# Mutations in a minibinder against a bacterial GAF domain-containing protein

Target sequence: MFHVDTYNGTKEQQYEQVLTQLEALLTGEEDQIANLANAAALLHFFLAEVNWVGFYIWKEEQLVLGPFQGLPACVRIPKGKGVCGTAIEKRETMRIANVHEFPGHIACDANSQSEIVIPMYKDKLIFGVLDIDSPITNRFDEVDERYLKQFADIVQSHL

Starting binder sequence: SSSSSSSSSRRRRRRRRIRKIFFREAKILAKALKELGVSPSVTRQIVLIFLEKAQAILQRLAQ

Predicted starting complex, target first:
Amino acid sequence: MFHVDTYNGTKEQQYEQVLTQLEALLTGEEDQIANLANAAALLHFFLAEVNWVGFYIWKEEQLVLGPFQGLPACVRIPKGKGVCGTAIEKRETMRIANVHEFPGHIACDANSQSEIVIPMYKDKLIFGVLDIDSPITNRFDEVDERYLKQFADIVQSHL
Amino acid sequence: SSSSSSSSSRRRRRRRRIRKIFFREAKILAKALKELGVSPSVTRQIVLIFLEKAQAILQRLAQ
Repeated sequence: MFHVDTYNGTKEQQYEQVLTQLEALLTGEEDQIANLANAAALLHFFLAEVNWVGFYIWKEEQLVLGPFQGLPACVRIPKGKGVCGTAIEKRETMRIANVHEFPGHIACDANSQSEIVIPMYKDKLIFGVLDIDSPITNRFDEVDERYLKQFADIVQSHL
Repeated sequence: SSSSSSSSSRRRRRRRRIRKIFFREAKILAKALKELGVSPSVTRQIVLIFLEKAQAILQRLAQ
């Protein structure tokens, strides 16, 4: 069984341990759904104070719910709607300190207060997003953004 | 306001490049183990050990 130890060191060092674990976890597995499911599980296990970690996949001109950890969520999110739809429209990471101050926020979980959404690509085409929600405001800082982009890059490289 | 110097950014970029090299080597190792008939489960364990050792090296470079 794939076993990971308790994380050690600074916030940055712990993130680097997670990136190592992610690469090893995805090694030799070709099934996209399996890899996304394991990536969401690993990240949810690592991150404190988050209530949802998962993927939305770009299909038929919208984001459709992919593998995740957390409570049931919105199944479909149109381009330009909510934080996830905005991230796809702008092709930018969206790091939102307070979702209730975000115009057009879609409240898939009433408990979410902050959110980070990172667009993902395969062969230069939009694949979808990595979406992470927290029940506290301002959960995600510049270090989180930097490493979560690298996490997404690793997942992306195994699509 | 102030903060990250160009030396700090260069160190972060260097560590990221080195990590990518180790990930590439891990992929080569995994392919070789697969050709030798090593199970996927054992292969992932070996790759994890390799990358943990590599991460310890990266950690020392950050000091």

All structures and outcomes described here came from computational prediction, and none was measured in an assay.

## Contacts around target A24 and E23

Trial 1 changed the starting binder by R to Y at position 16, V to L at position 47 and Q to L at position 59. In helix 1, R16 had rested against target Q150. In helix 2, V47 had met target A24 and Q59 had hydrogen-bonded to target Q13. There was reason to expect much weaker binding from these mutations, and the starting design remained the template. No reliable complex emerged, so the cause could not be traced.

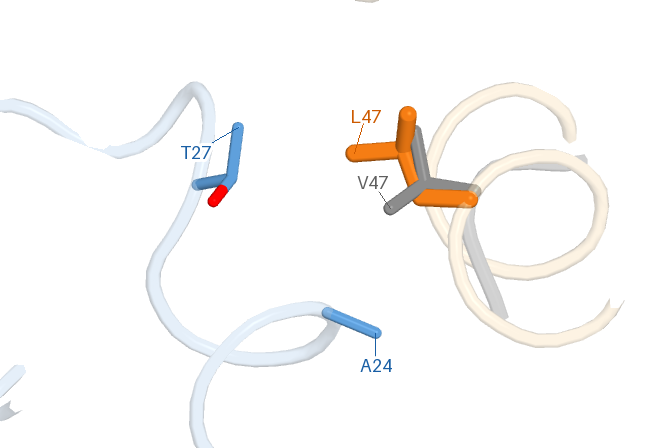
V to L at position 47 beside target A24 and T27, with the old side chain gray, the new one orange and target residues blue. Here and below, any dashes link polar atoms that lie close in one sampled model; only those that persist from model to model count as bonds in the text.

Trial 2 introduced K to R at position 27 and I to K at position 49. K27 had formed a salt bridge with target E23, while I49 had no lasting contact. Basically, the pair pushed predicted binding upward, and it became the template. R27 kept the salt bridge, hydrogen-bonded to target S157 and H158, and lay against H158. Its broad guanidinium group, able to serve several partners at once, probably explained the gain, since K49 stayed out of the interface.

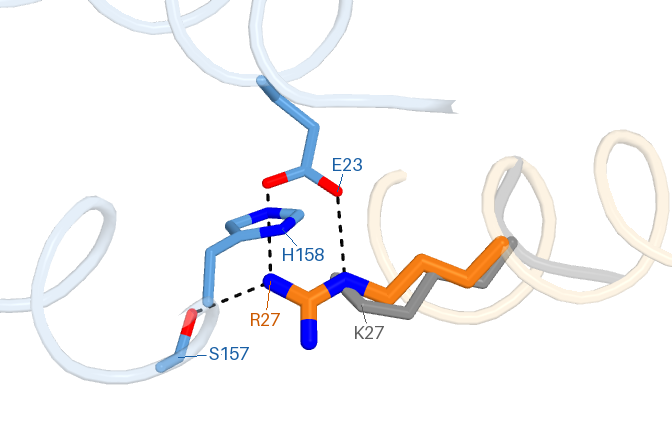
K to R at position 27, with target E23, S157 and H158.

## The target loop at T27 and G28

Trial 3 made P to L at position 40, S to Q at position 41 and R to Q at position 44. Of these helix 2 residues, only R44 had engaged the target, touching F2 and L25 and hydrogen-bonding to the backbone of L25 and T27. Under these mutations, predicted binding was better, and all three were carried forward. Q44 preserved the backbone bonds, L40 settled against target G28, and Q41 made no lasting contact. Leucine may have helped by covering the backbone that glycine leaves exposed, although its contribution was not isolated.

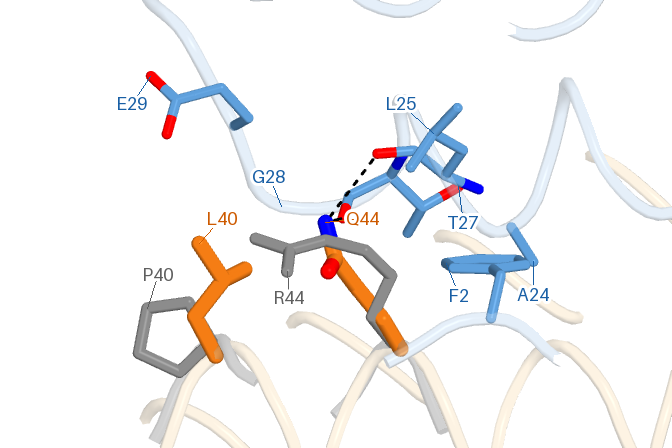
R to Q at position 44 and P to L at position 40, near target F2, L25, T27 and G28.

Trial 4 combined F to Y at position 23 with L to F at position 40. F23 had lain against target E23 and I154, and L40 against target G28. Weaker binding was to be expected, and the template was retained. Y23 kept the same partners and F40 additionally reached target E29, but binder Q44 lost its bond to the target T27 backbone. The larger side chains may have shifted the binder's fit against the loop.

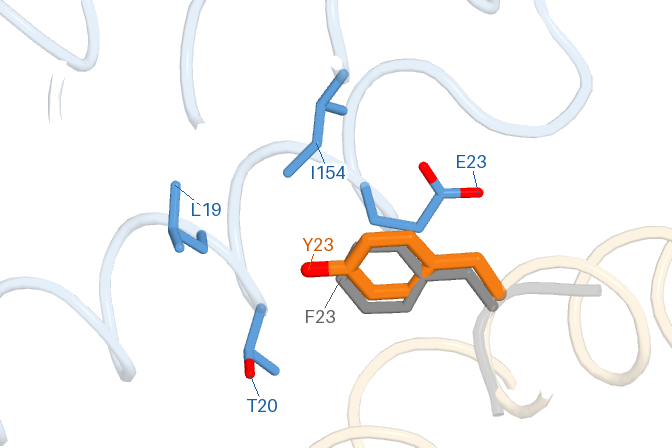
F to Y at position 23, with target L19, T20, E23 and I154.

## Helix 2 along target Q13 to A24

Trial 5 comprised A to L at position 26, V to L at position 47, L to H at position 51 and Q to Y at position 55. A26 had grazed target T27, V47 had met target A24, L51 had covered target T20 and E23, and Q55 had hydrogen-bonded to target E16. The set drove predicted binding sharply downward and was discarded. No dependable binding arrangement was found. Several larger residues on a closely fitted face could have caused crowding.

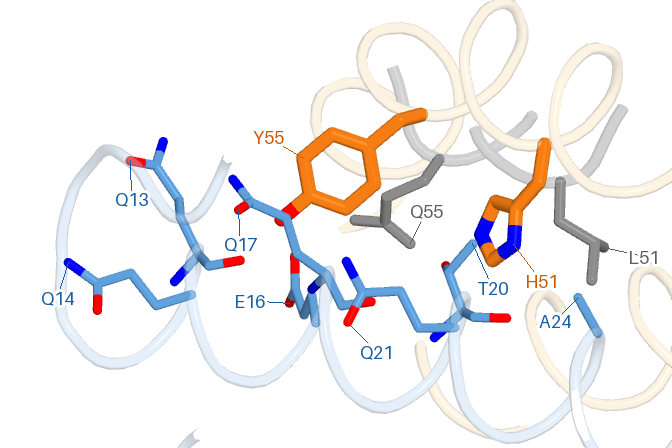
L to H at position 51 and Q to Y at position 55, overlaid on the template's pose near target E16, Q17, T20 and A24.

Trial 6 made K to N at position 34, Q to T at position 44, Q to Y at position 55 and Q to F at position 59. K34 had brushed target E30, Q44 had bonded to the target's L25 and T27 backbone, and Q55 and Q59 had met target E16 and Q13, respectively. Under this set, modelled binding was far worse, leaving the template unchanged. The complex was too uncertain to interpret. Threonine may have been too short to reach the backbone, or the aromatic rings ill suited to a polar patch.

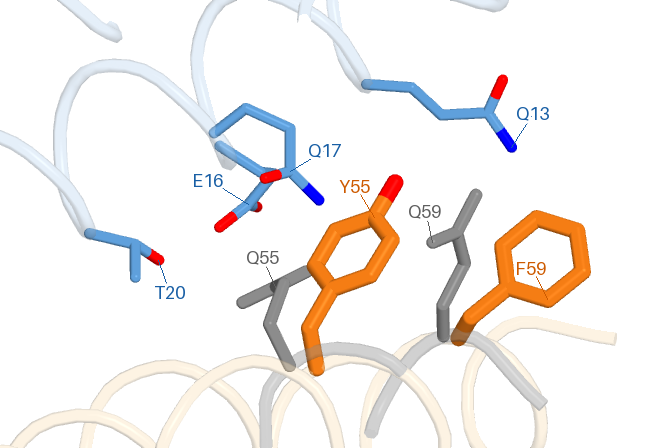
Q to Y at position 55 and Q to F at position 59, with target Q13, E16, Q17 and T20.

Trial 7 introduced Q to F at position 45, L to S at position 51 and Q to L at position 59. Q45 had no regular partner, L51 had covered target T20 and E23, and Q59 had touched target Q13. There was reason to expect much weaker binding, so none was kept. Although the binder could not be placed reliably, serine would presumably have removed much of the nonpolar surface that leucine supplied.

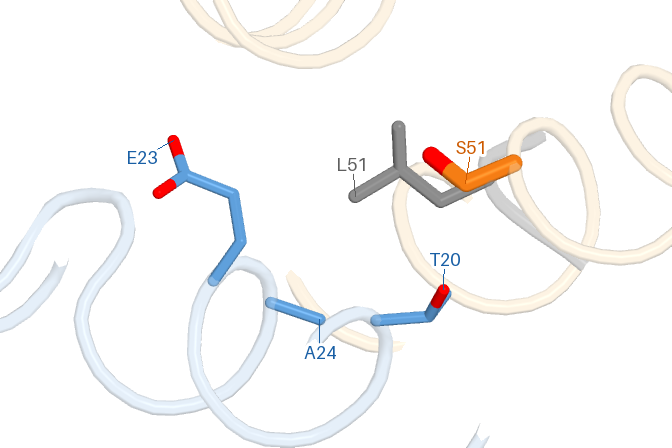
L to S at position 51, opposite target T20, E23 and A24.

Trial 8 placed aromatic residues throughout: R to Y at position 19, F to Y at position 23, L to F at position 40 and L to F at position 51. R19 had hydrogen-bonded to target Q150, and the others had contacted target E23, I154, G28 and T20 between them. Predicted binding fell steeply, and the template stood. No trustworthy complex was obtained. The mutations at 23 and 40 had already fared poorly together, and those at 19 and 51 apparently compounded the loss.

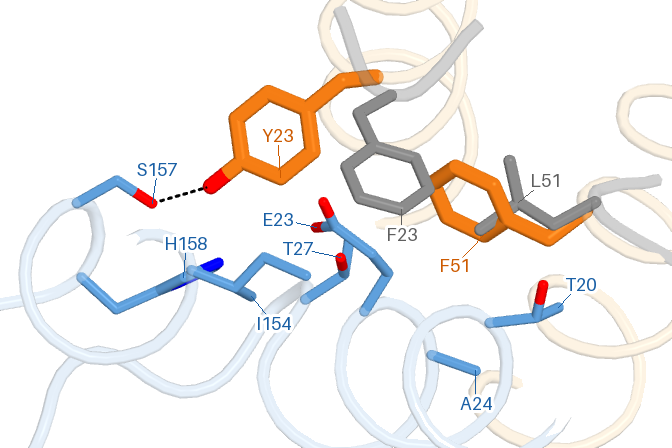
F to Y at position 23 and L to F at position 51, near target T20, E23, A24 and I154.

## Helix 1 opposite target E16, Q150 and I154

Trial 9 made R to F at position 12, R to Y at position 19, Q to A at position 41 and Q to G at position 55. R12 had lain against the like-charged target R146, R19 and Q55 had hydrogen-bonded to target Q150 and E16, respectively, and Q41 had been free. With these mutations, predicted binding was worse, and they were dropped. F12 met target R146 and Y147, Y19 bonded to target E16 instead of Q150, A41 grazed target M1, and G55 lost contact. Any relief of charge repulsion was perhaps outweighed by the lost Q150 bond or by glycine loosening helix 2.

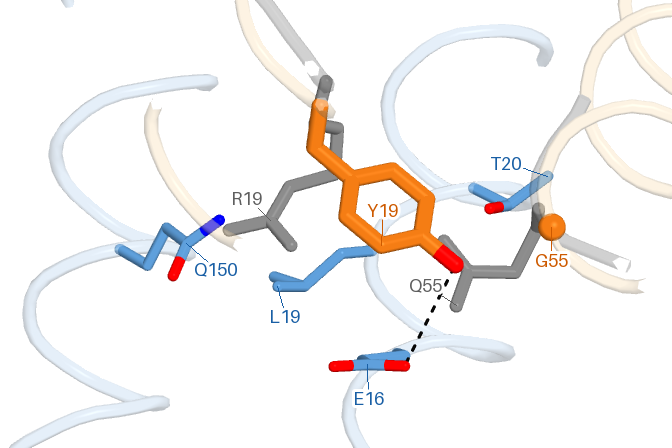
R to Y at position 19 and Q to G at position 55, with target E16, L19, T20 and Q150.

Trial 10 combined F to E at position 23, A to V at position 26 and Q to M at position 55. F23 had spanned target E23 and I154, A26 had skimmed target T27, and Q55 had bonded to target E16. The expectation was weaker binding, and the template did not change. Binder E23 sat beside target E23 and no longer reached I154, while V26 and M55 made only glancing contacts. Exchanging a hydrophobic contact for repulsion between carboxylates was a plausible cause.

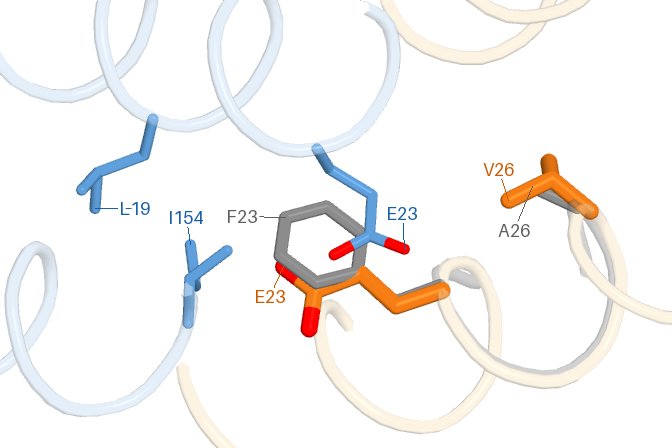
F to E at position 23 and A to V at position 26, with target L19, E23 and I154.

Trial 11 introduced R to N at position 15, R to H at position 19, F to Y at position 23 and A to S at position 30. R15 had formed a salt bridge with target E16, R19 had bonded to target Q150, F23 had met target E23 and I154, and A30 had grazed target T27. Basically, the set pushed predicted binding far downward and was not adopted. N15 lost contact, H19 only brushed target E16, and Y23 and S30 changed little. The shorter, largely neutral replacements probably could not reproduce the arginines' interactions. As in trial 4, which shared Y23, binder Q44 also lost its bond to target T27.

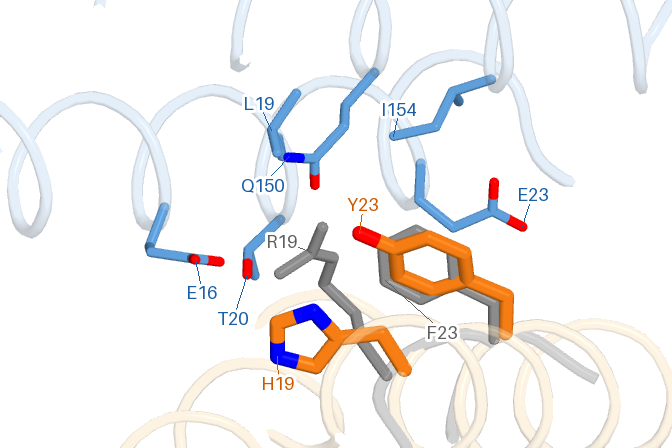
F to Y at position 23 and R to H at position 19, near target E16, E23, Q150 and I154.

## Binder position 55 and the surrounding face

Trial 12 altered the binder's C-terminal end with E to Q at position 52, Q to N at position 55, Q to D at position 59 and A to V at position 62. E52 had grazed target T20, Q55 had bonded to target E16, Q59 had touched target Q13, and A62 had been free. Under these mutations, predicted binding was better, and the variant became the template. The new residues touched the target lightly or not at all, and N55 lacked the E16 bond, although binder R15 now lay against target E16. These contacts did not clearly explain the gain.

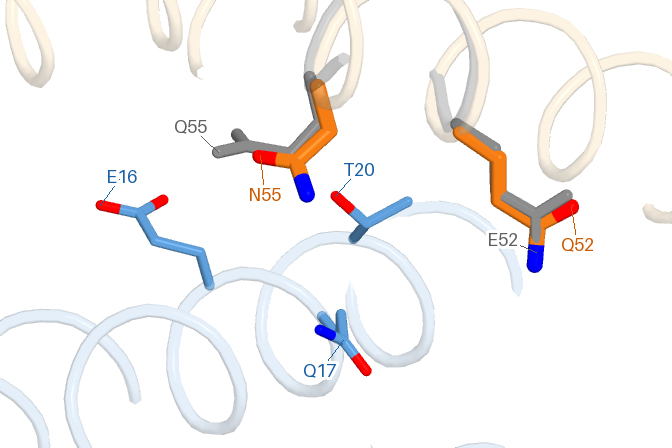
Q to N at position 55 and E to Q at position 52, with target E16, Q17 and T20.

Trial 13 made F to L at position 23, R to Q at position 27, L to S at position 40 and N to P at position 55. F23 had met target E23 and I154, R27 had linked target E23, S157 and H158, L40 had covered target G28, and N55 had lightly touched target E16, Q17 and T20. Much weaker binding was to be expected, and the set was rejected. No credible complex formed in the prediction. Several contacting side chains had been shortened together, and proline may also have disrupted helix 2.

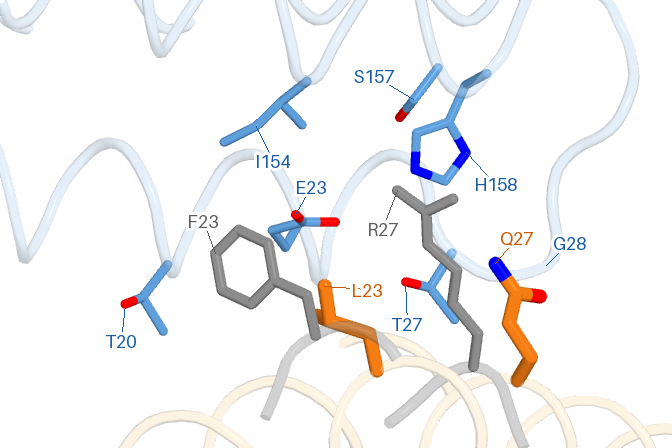
R to Q at position 27 and F to L at position 23, near target E23, I154, S157 and H158.

Trial 14 introduced K to Q at position 34, N to Q at position 55 and L to I at position 58. In this template K34 had formed a salt bridge with target E30, N55 had made only light contacts, and L58 had none. Predicted binding went essentially nowhere, so the template was kept. Q34 gave up the salt bridge, I58 remained free, and Q55 regained its bond to target E16, which binder D59 also approached. Either these interactions mattered little or their effects cancelled.

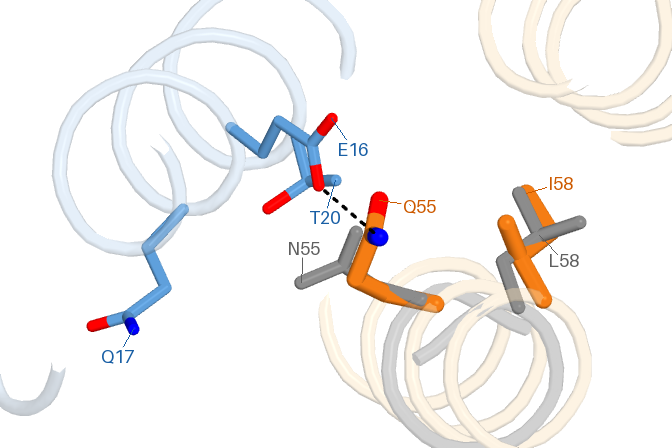
N to Q at position 55 and L to I at position 58, with target E16, Q17 and T20.

Trial 15 comprised R to N at position 15, R to E at position 19, R to Y at position 27 and N to A at position 55. R15 and R19 had formed salt bridges with target E16, and R27 with target E23, while N55 had been peripheral. Under this set, modelled binding was far worse, and nothing was carried forward. The binder's placement was unreliable, plausibly because the positive charges facing both glutamates had been removed and one reversed.

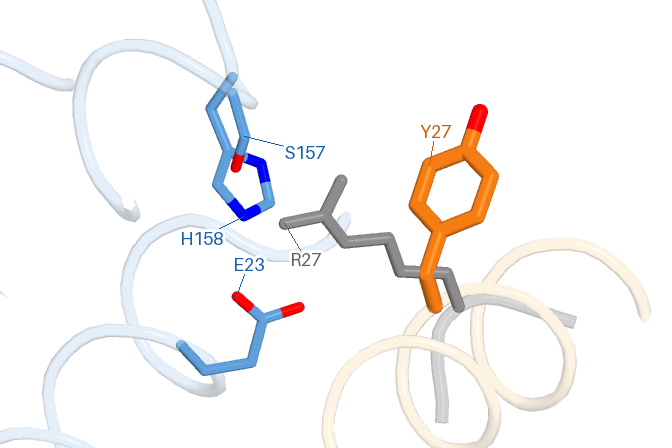
R to Y at position 27, overlaid on the template's pose beside target E23, S157 and H158.

Trial 16 made R to Q at position 16, A to G at position 30, L to F at position 48 and N to D at position 55. R16 had rested against target Q150, L48 had fitted among target F2, T20, Q21 and A24, and A30 and N55 had made slight contacts. There was reason to expect much weaker binding, and the template stayed. Q16 bonded to target E16, G30 still grazed target T27, F48 touched target M1 instead of F2, and D55 put negative charge near target E16. Binder R19 lost its salt bridge and Q150 bond, and R27 its S157 bond. Repulsion or the bulkier ring may have displaced the binder.

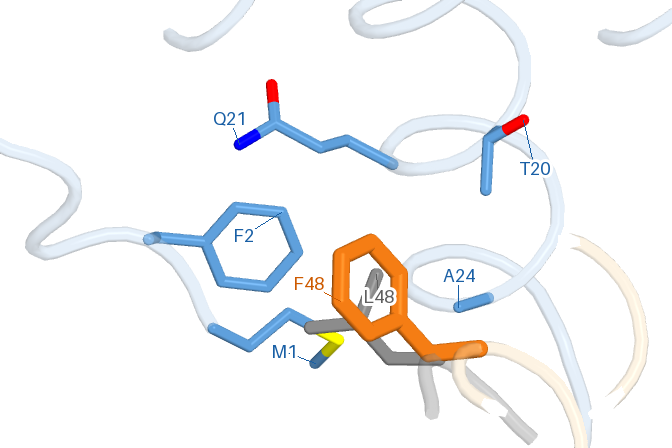
L to F at position 48, among target M1, F2, T20, Q21 and A24.

## Binder position 27 and the target's C-terminal helix

Trial 17 combined R to E at position 19, F to I at position 23, R to Q at position 27 and L to I at position 51. R19 had engaged target E16 and Q150, F23 target E23 and I154, R27 target E23, S157 and H158, and L51 target T20 and E23. The mutations pushed predicted binding steeply downward and were set aside. I51 kept its partners, but E19 faced the like-charged target E16, I23 no longer reached target I154, and Q27 merely brushed target E23. Lost charge pairing and lost contact with the target's C-terminal helix probably both contributed.

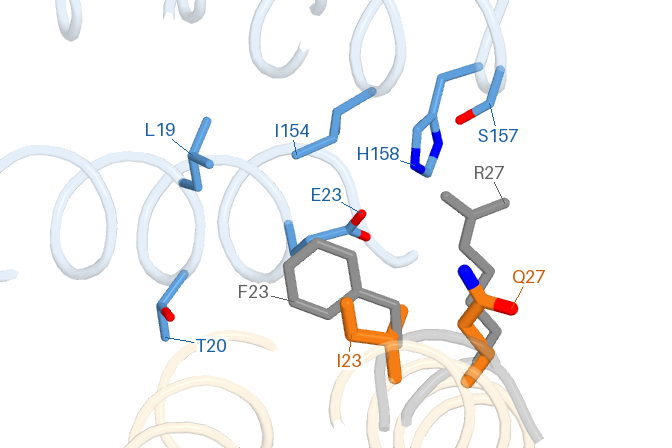
R to Q at position 27 and F to I at position 23, with target E23, I154, S157 and H158.

Trial 18 introduced R to Q at position 12 and R to G at position 27. R12 had lain against target R146, and R27 had linked target E23, S157 and H158. Under this pair, predicted binding was worse, and the template was retained. Q12 only skimmed target R146, G27 made no lasting contact, and binder K34 lost its salt bridge. Removing the R27 network likely cost more than any relief of repulsion at position 12 returned.

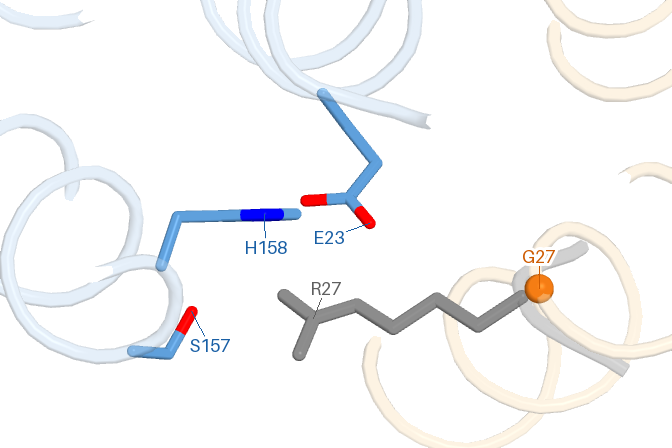
R to G at position 27, opposite target E23, S157 and H158.

## The complete interface

The best design was that of trial 12, which also carried the mutations of trials 2 and 3. Its interface was modelled with confidence, and its predicted binding was far better than that of the starting design.

Final binder sequence: SSSSSSSSSRRRRRRRRIRKIFFREARILAKALKELGVSLQVTQQIVLKFLQKANAILDRLVQ

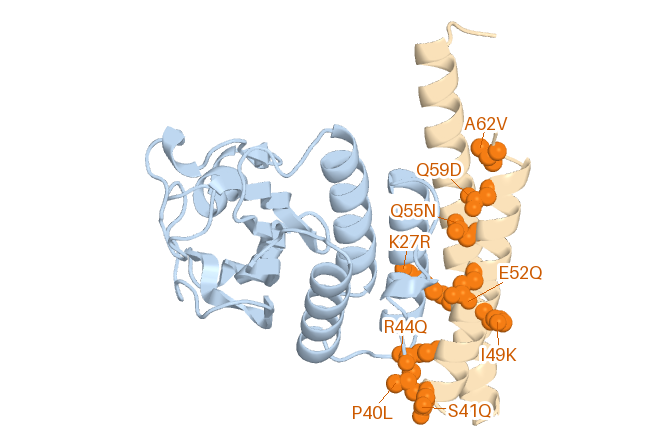
The final complex, with the target pale blue, the binder pale orange and side chains that differ from the start as orange spheres.

Because mutations always came in groups, the preferences at individual positions remained inferences. On binder helix 1, the predictions favored long, positively charged side chains facing the target's glutamates: R15 and R19 at E16, with R19 also reaching Q150, and R27 at E23, S157 and H158. Between them, binder F23 supplied a nonpolar ring that reached target I154.

On helix 2, they favored moderately sized aliphatic residues, with V47, L48 and L51 covering the surface around target T20 and A24, and L40 over target G28. Position 44 suited a long hydrogen-bond donor such as glutamine for the target's L25 and T27 backbone. Neutral amides served at position 55, and the binder's C-terminal end needed only light contact.

The predictions argued against acidic residues at binder positions 19, 23 and 55, close to target E16 or E23, and against replacing the arginines at 15, 19 and 27. They also disfavored extra bulk at 23, 40, 47, 48 and 51, a small polar residue at 51, large hydrophobic residues at 55 and 59, and glycine or proline within the contacting stretches of either helix.